Shaping a minibinder against a Bacteroidota arsenate reductase

A tyrosine sits on a helix of this Bacteroidota arsenate reductase (glutaredoxin), offering an aromatic ring on a surface rich in acidic side chains. A 73-residue minibinder meets this site with two helices and a long loop.

Target: MKPIIYHNPRCTKSREALAWLEANGHEPVIVKYLDEALTYEVLDALLQTMDMDPRALIRINEADWKSHFADAELGDEELIYAMIEYPKLMQRPIVSWKNKAAVGRPLEAIKDLF

Starting binder: QAALSSLSRRRYRRPKFRNLTKAGKRKNIKVHFPMLRILEKRKKIASPAERPLIEEIMARTRERIAELEKQLQ

A model of the two together, with the target as the first chain:
Amino acid sequence: MKPIIYHNPRCTKSREALAWLEANGHEPVIVKYLDEALTYEVLDALLQTMDMDPRALIRINEADWKSHFADAELGDEELIYAMIEYPKLMQRPIVSWKNKAAVGRPLEAIKDLF
Amino acid sequence: QAALSSLSRRRYRRPKFRNLTKAGKRKNIKVHFPMLRILEKRKKIASPAERPLIEEIMARTRERIAELEKQLQ
């Protein structure tokens, strides 16, 4: 079983998390979620595993958020579908290992999975 | 495992629109229409397990639009 990193190579924090995993003997499965959108099932499971409301995972400073969804009363499922349609909305990186997952902000949250 | 056939449902919380300004109500309507388009797109490719969830969300979204429109009368 390998850890999974939901990775954006252009994001410094995402690169830092991947580098830490590799330096600590892990060979994570790298999922580039901007290239191929996550399914509802995967994203919902990540959020439940992290005990995180979908809104807390959204990057509210993104143009797509401001243009399409800001200041509206959207439910959790709608927010999940918004992140699937506009993957840049999703905060990154996310690392999952066994029955745990965390956003790598700060990196210590990733280290604590192991 | 049959994750798709047992797709979990999140607790629905009915929105409280009465406290919004008229501008806030209009903004919510503007957001909910594109949300319906997103859901319609997803429904076309949804599995049998996912489709009832999408349909339920769409119904709730239409209900919210109708309620907001009623409050703006």

Every structure and binding outcome here is computed, and none is measured. Each variant mutates the parent, meaning the best binder so far.

The binder's Asn28, in the first helix, touches target Ala72 and hydrogen bonds to the backbone of Glu73. Can I order N28Q without worrying about losing binding?

Prediction: Yes, binding should improve. Gln28 keeps those contacts and adds a hydrogen bond to the backbone of target Asp71. Its extra length probably helps it reach along this loop. N28Q joins the parent.

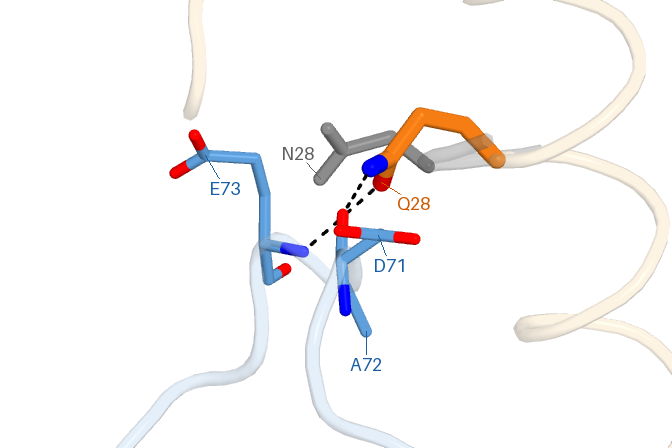
N28Q beside target Asp71, Ala72 and Glu73, with the old side chain gray, the new one orange and the target's residues blue. Here and below, any dashes link polar atoms that lie close in one sampled model; the discussion ignores those that don't recur across predictions.

In the binder's second helix, Leu53 rests against target Tyr40 and Glu77. How does L53E rate as a modification?

Prediction: Harmful, most likely. Glu53 finds no lasting partner, probably because it replaces nonpolar packing with a negative charge near an acidic surface. Leucine stays.

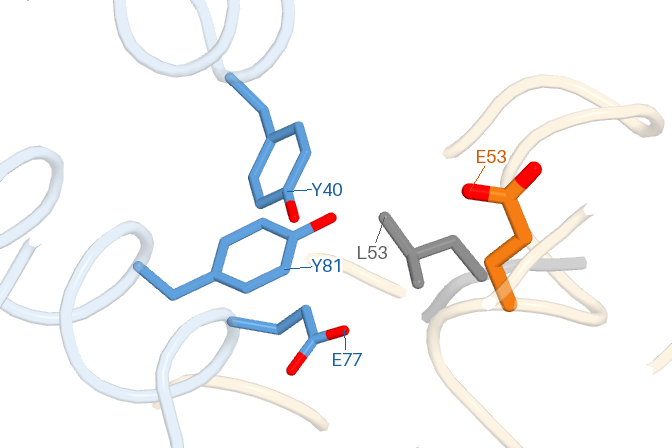
L53E with target Tyr40, Glu77 and Tyr81.

One turn along, binder Ile57 nestles against target Glu77, Glu78 and Tyr81. Will I57Y let the binder engage the target more strongly?

Prediction: No, much less strongly. The complex cannot be modelled reliably, so the new contacts are unknown. Tyrosine may be too bulky here, and isoleucine stays.

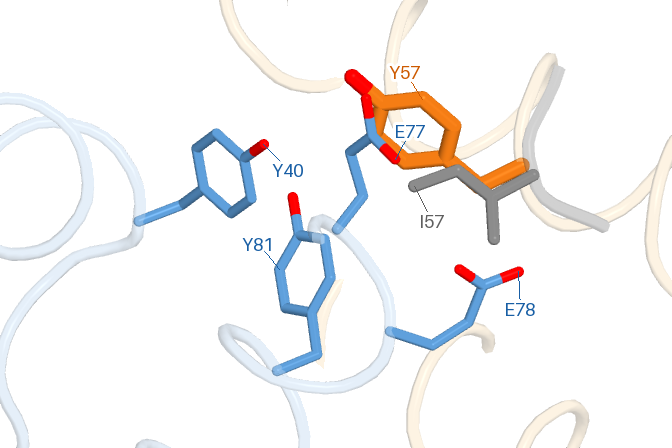
I57Y with target Tyr40, Glu77, Glu78 and Tyr81.

The binder's loop residue Leu7 touches target Tyr40 and Glu41, while its first-helix Lys27 forms a salt bridge with target Asp71. Does L7I/K27E disrupt the association?

Prediction: No, association is essentially unaffected. Ile7 keeps both contacts, and Glu27 puts a negative charge beside Asp71, suggesting that the salt bridge matters little. The parent is unchanged.

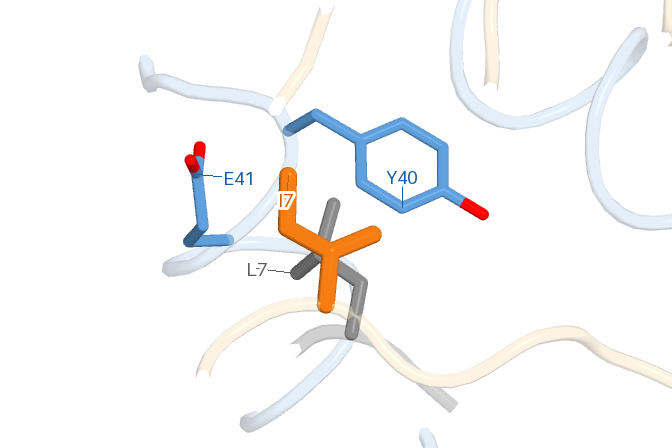
L7I with target Tyr40 and Glu41.

Leu4, near the start of the binder's loop, has no lasting contact with the target. Is it true that L4A would leave binding unaffected?

Prediction: Yes, essentially unaffected. Ala4 finds no partner either, so there seems to be little packing to lose. The mutation is set aside.

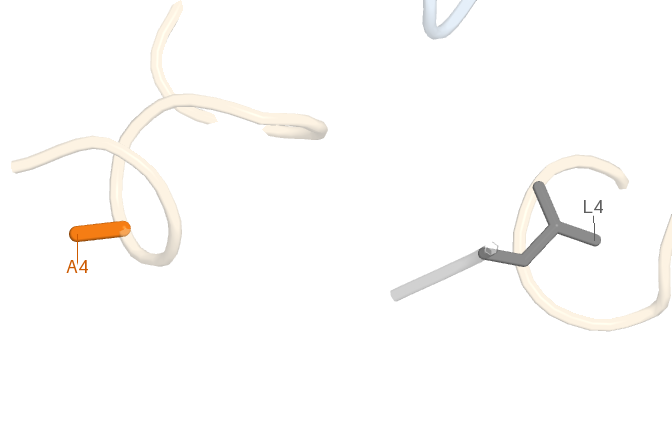
L4A, with the old binder overlaid on the new pose and no target residue close enough to draw.

Does L4E, which puts a charge on that same unengaged position, weaken or strengthen binding?

Prediction: Neither; it's steady. Glu4 also stays clear of the target, presumably too far away for its charge to matter. Leucine stays.

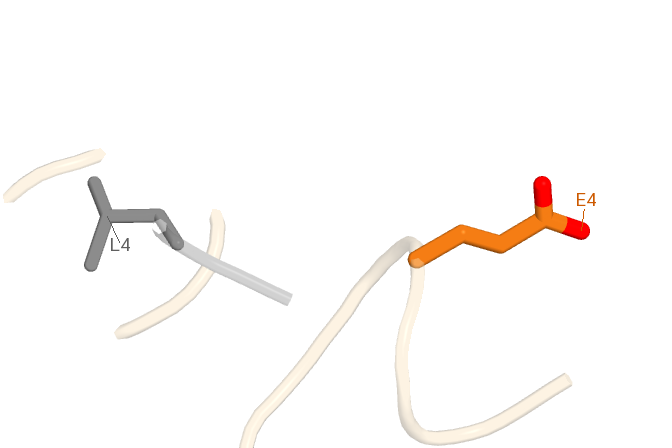
L4E, with the old binder overlaid on the new pose and no target residue within drawing range.

Back at binder Leu53, the partners are still target Tyr40 and Glu77. Can I order L53F without fear of losing binding?

Prediction: Yes, binding should improve. Phe53 keeps both partners, while binder Met35 picks up target Leu74 and binder Ile38 picks up target Tyr86. The broad, uncharged ring probably covers this patch more fully. L53F is carried forward.

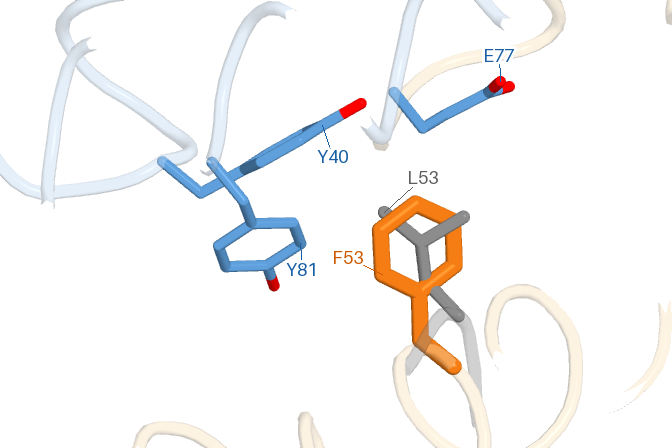
L53F with target Tyr40, Glu77 and Tyr81.

The binder's first-helix Met35 lies against target Leu74 and Glu78, and its Phe53 against target Tyr40 and Glu77. How does M35Y/F53V rate?

Prediction: Very harmful, most likely. No dependable bound structure emerges. Tyrosine may crowd one spot while valine underfills the other, but their effects cannot be separated. Neither is kept.

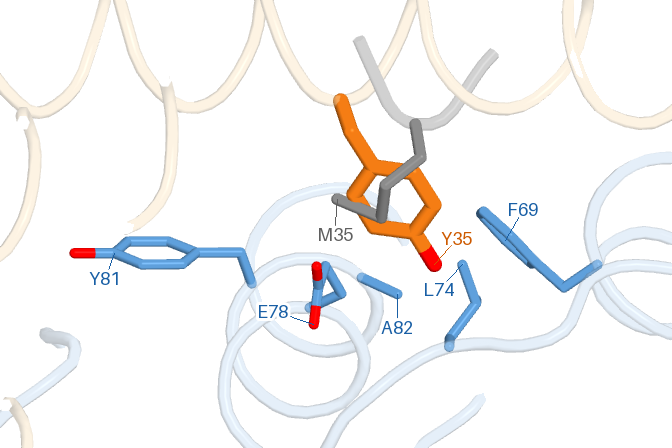
M35Y with target Phe69, Leu74, Glu78 and Tyr81.

Binder Leu7 touches target Tyr40 and Glu41. Binder Glu50, in the second helix, hydrogen bonds to target Tyr81 but sits near the similarly charged Glu41. Will L7K/E50F make the binder engage more strongly?

Prediction: No, less strongly. Lys7 has no stable contact, and Phe50 touches Glu41 but gives up the hydrogen bond. Either loss could outweigh the relief of charge repulsion. The parent stands.

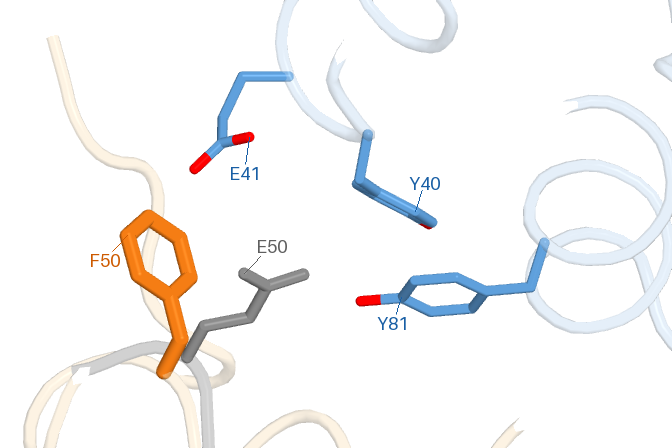
E50F with target Tyr40, Glu41 and Tyr81.

The binder's loop residue Arg10 forms salt bridges with target Asp44 and Asp76 and lies against Pro54, Glu77 and Ile80. Its first-helix Pro34 just grazes target His68. Does R10Y/P34H disrupt the association?

Prediction: No, association is promoted. Tyr10 keeps the packing and hydrogen bonds to Asp44, which gains a salt bridge from binder Arg9. His34 hydrogen bonds to target His68 and Tyr86 and touches Phe69. Binder Leu7 loses its contacts. Both rings combine packing with hydrogen bonding, so either or both may explain the gain. Both join the parent.

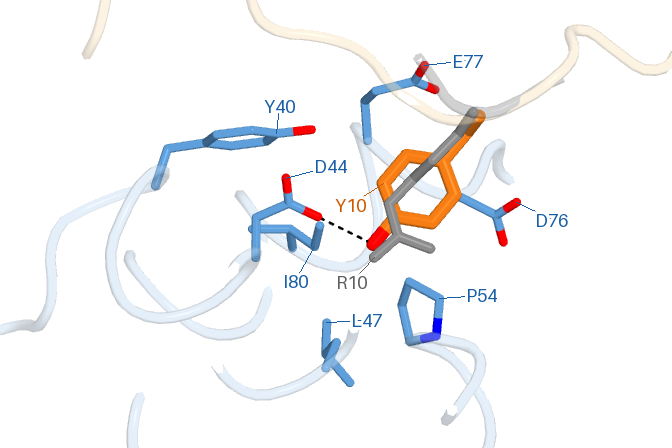
R10Y with target Asp44, Pro54, Asp76, Glu77 and Ile80.

Binder Arg9 now binds both the side chain and backbone of target Asp44 and touches Gln48, while binder Phe53 meets target Tyr40, Glu77 and Tyr81. Is it true that R9K/F53V would leave binding unaffected?

Prediction: No, binding would drop. Lys9 retains only Gln48, and Val53 has no lasting contact. Lysine lacks arginine's broad hydrogen-bonding tip and valine lacks phenylalanine's reach, so both may contribute. Neither is adopted.

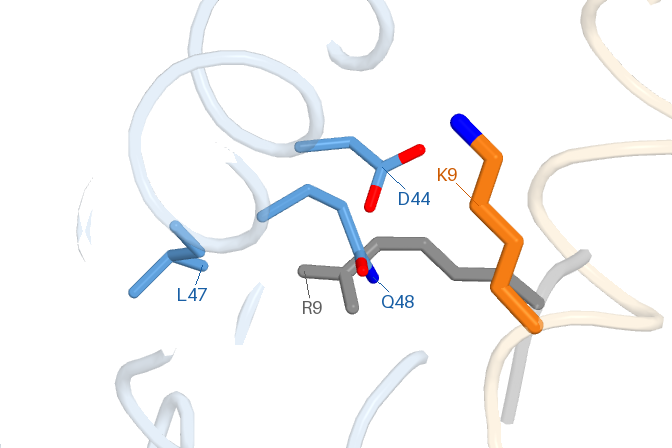
R9K with target Asp44, Leu47 and Gln48.

In the binder's loop, Phe17 leans on target Glu73, and binder Met35 still meets target Leu74 and Glu78. Does F17K/M35A weaken or strengthen binding?

Prediction: It weakens it greatly. Lys17 makes no stable contact, Ala35 reaches only Leu74, and binder Arg64 moves its salt bridge from Glu78 to Glu73. Lost nonpolar packing at either position could be responsible. The parent stays.

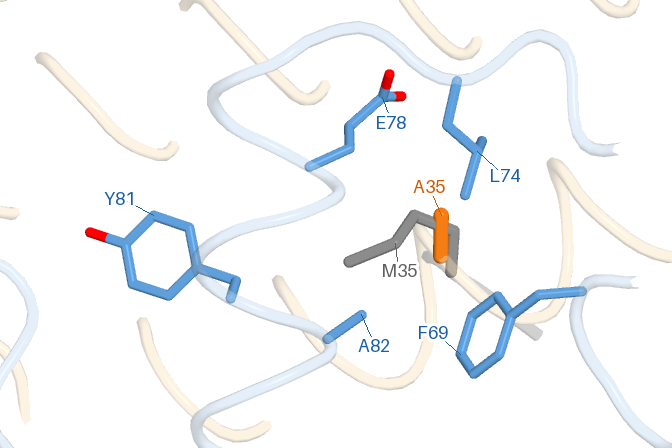
M35A with target Phe69, Leu74, Glu78 and Tyr81.

On the binder's first helix, Val31 touches target His68, Phe69, Ala72 and Leu74, and Lys41 forms a salt bridge with target Glu85. Can I order V31Q/K41M without worrying about losing binding?

Prediction: Yes, binding should hold steady. Gln31 trades some packing for hydrogen bonds to the target backbone between Lys66 and Ala72, while Met41 only brushes Glu85. Gains and losses may cancel. The pair is not carried forward.

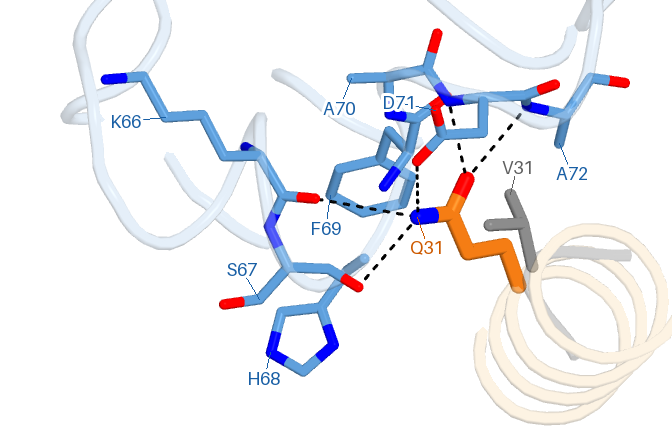
V31Q with the target stretch from Lys66 to Ala72.

Binder Met35 contacts target Leu74 and Glu78, and binder Glu50 hydrogen bonds to target Tyr81. How does M35Q/E50M rate?

Prediction: Very harmful, most likely. The binder cannot be placed reliably. A polar amide may suit the spot by Leu74 poorly, though methionine also cannot replace the hydrogen bond to Tyr81. Both are dropped.

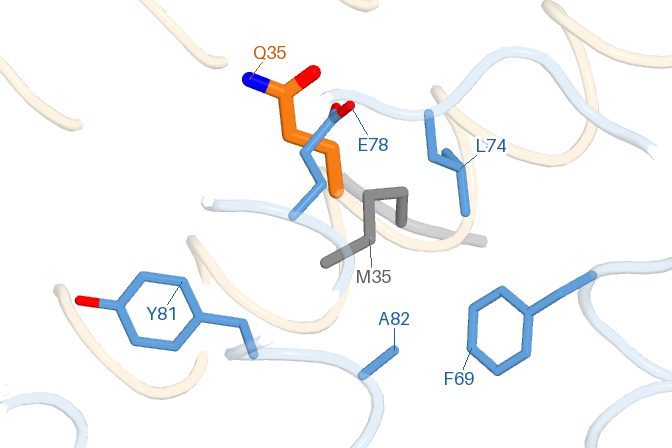
M35Q overlaid on the earlier design's pose, with target Phe69, Leu74, Glu78 and Tyr81.

Binder Val31 and Met35 share target Leu74, the former also touching His68, Phe69 and Ala72 and the latter Glu78. Will V31L/M35K let the binder engage more strongly?

Prediction: No, much less strongly. There is no trustworthy complex to inspect. Burying a charge at 35 could be costly, and leucine may fit poorly at 31. The parent is retained.

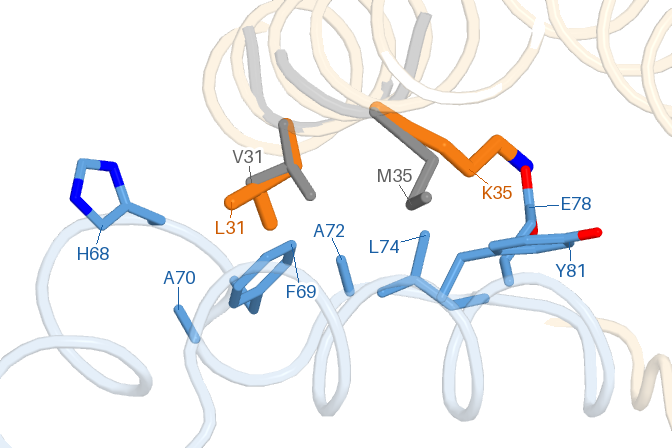
V31L/M35K overlaid on the earlier design's pose, with target His68, Phe69, Ala72, Leu74 and Glu78.

Binder Gln28 touches target Ala72 and Glu73 and hydrogen bonds to the latter's backbone. Does Q28F disrupt the association?

Prediction: No, association is about the same. Phe28 lies across target Asp71, Ala72 and Glu73, so broader packing apparently substitutes for the hydrogen bond. Glutamine stays.

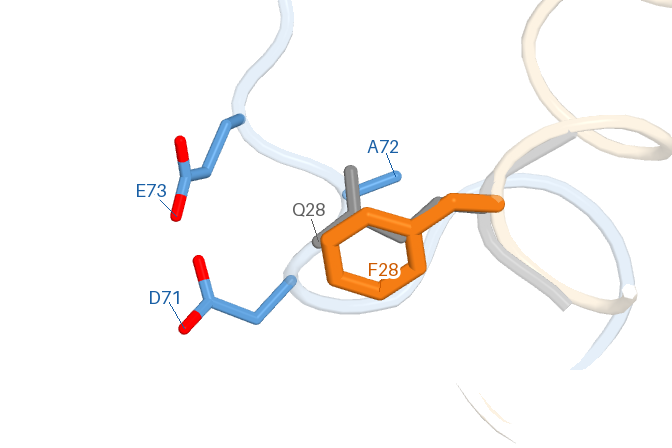
Q28F with target Asp71, Ala72 and Glu73.

Pro15, in the binder's loop, rests on target Glu73. Is it true that P15I would leave binding unaffected?

Prediction: Yes, essentially unaffected. Ile15 keeps that contact and adds target Leu74, and the contacts do not explain why this brings no gain. Proline stays.

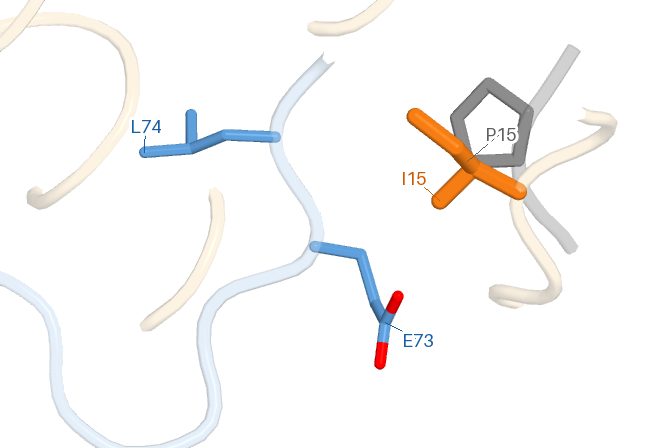
P15I with target Glu73 and Leu74.

The best design carries R10Y/N28Q/P34H/L53F. It is predicted to bind far better than the starting binder, through a confidently modelled interface.

Final binder: QAALSSLSRYRYRRPKFRNLTKAGKRKQIKVHFHMLRILEKRKKIASPAERPFIEEIMARTRERIAELEKQLQ

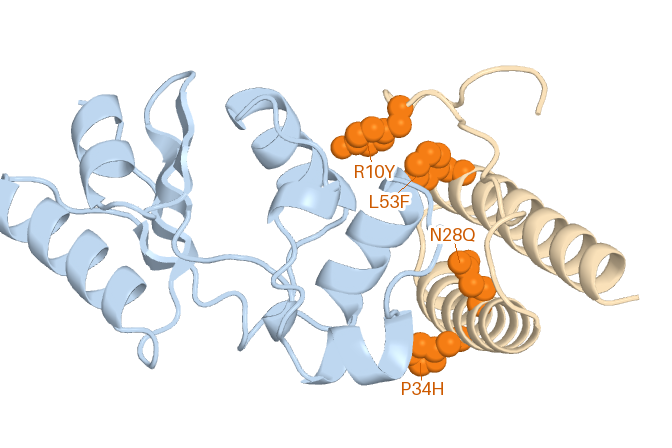
The whole final complex, with the target pale blue, the binder pale orange and side chains that differ from the start as orange spheres.

The predictions favor nonpolar packing around target Tyr81 and Leu74. At binder position 53, phenylalanine beats leucine, while glutamate and both valine-containing variants fare worse. Position 57 favors isoleucine over tyrosine. Met35 looks worth keeping: every variant replacing it fares far worse, although each carries a second mutation. Glu50, which hydrogen bonds to Tyr81, deserves similar caution.

Around that core, the models favor Tyr10 and His34 together as rings that both pack and hydrogen bond, and a side chain longer than asparagine at 28, either glutamine or phenylalanine. Binder Arg9, Arg13, Arg60 and Arg64 answer target Asp44, Asp76, Glu77 and Glu78, though none is tested alone. Positions 4 and 15 tolerate the changes tried. The predictions argue against a negative charge or short side chain at 53, a bulky ring at 57, and disturbing the methionine at 35.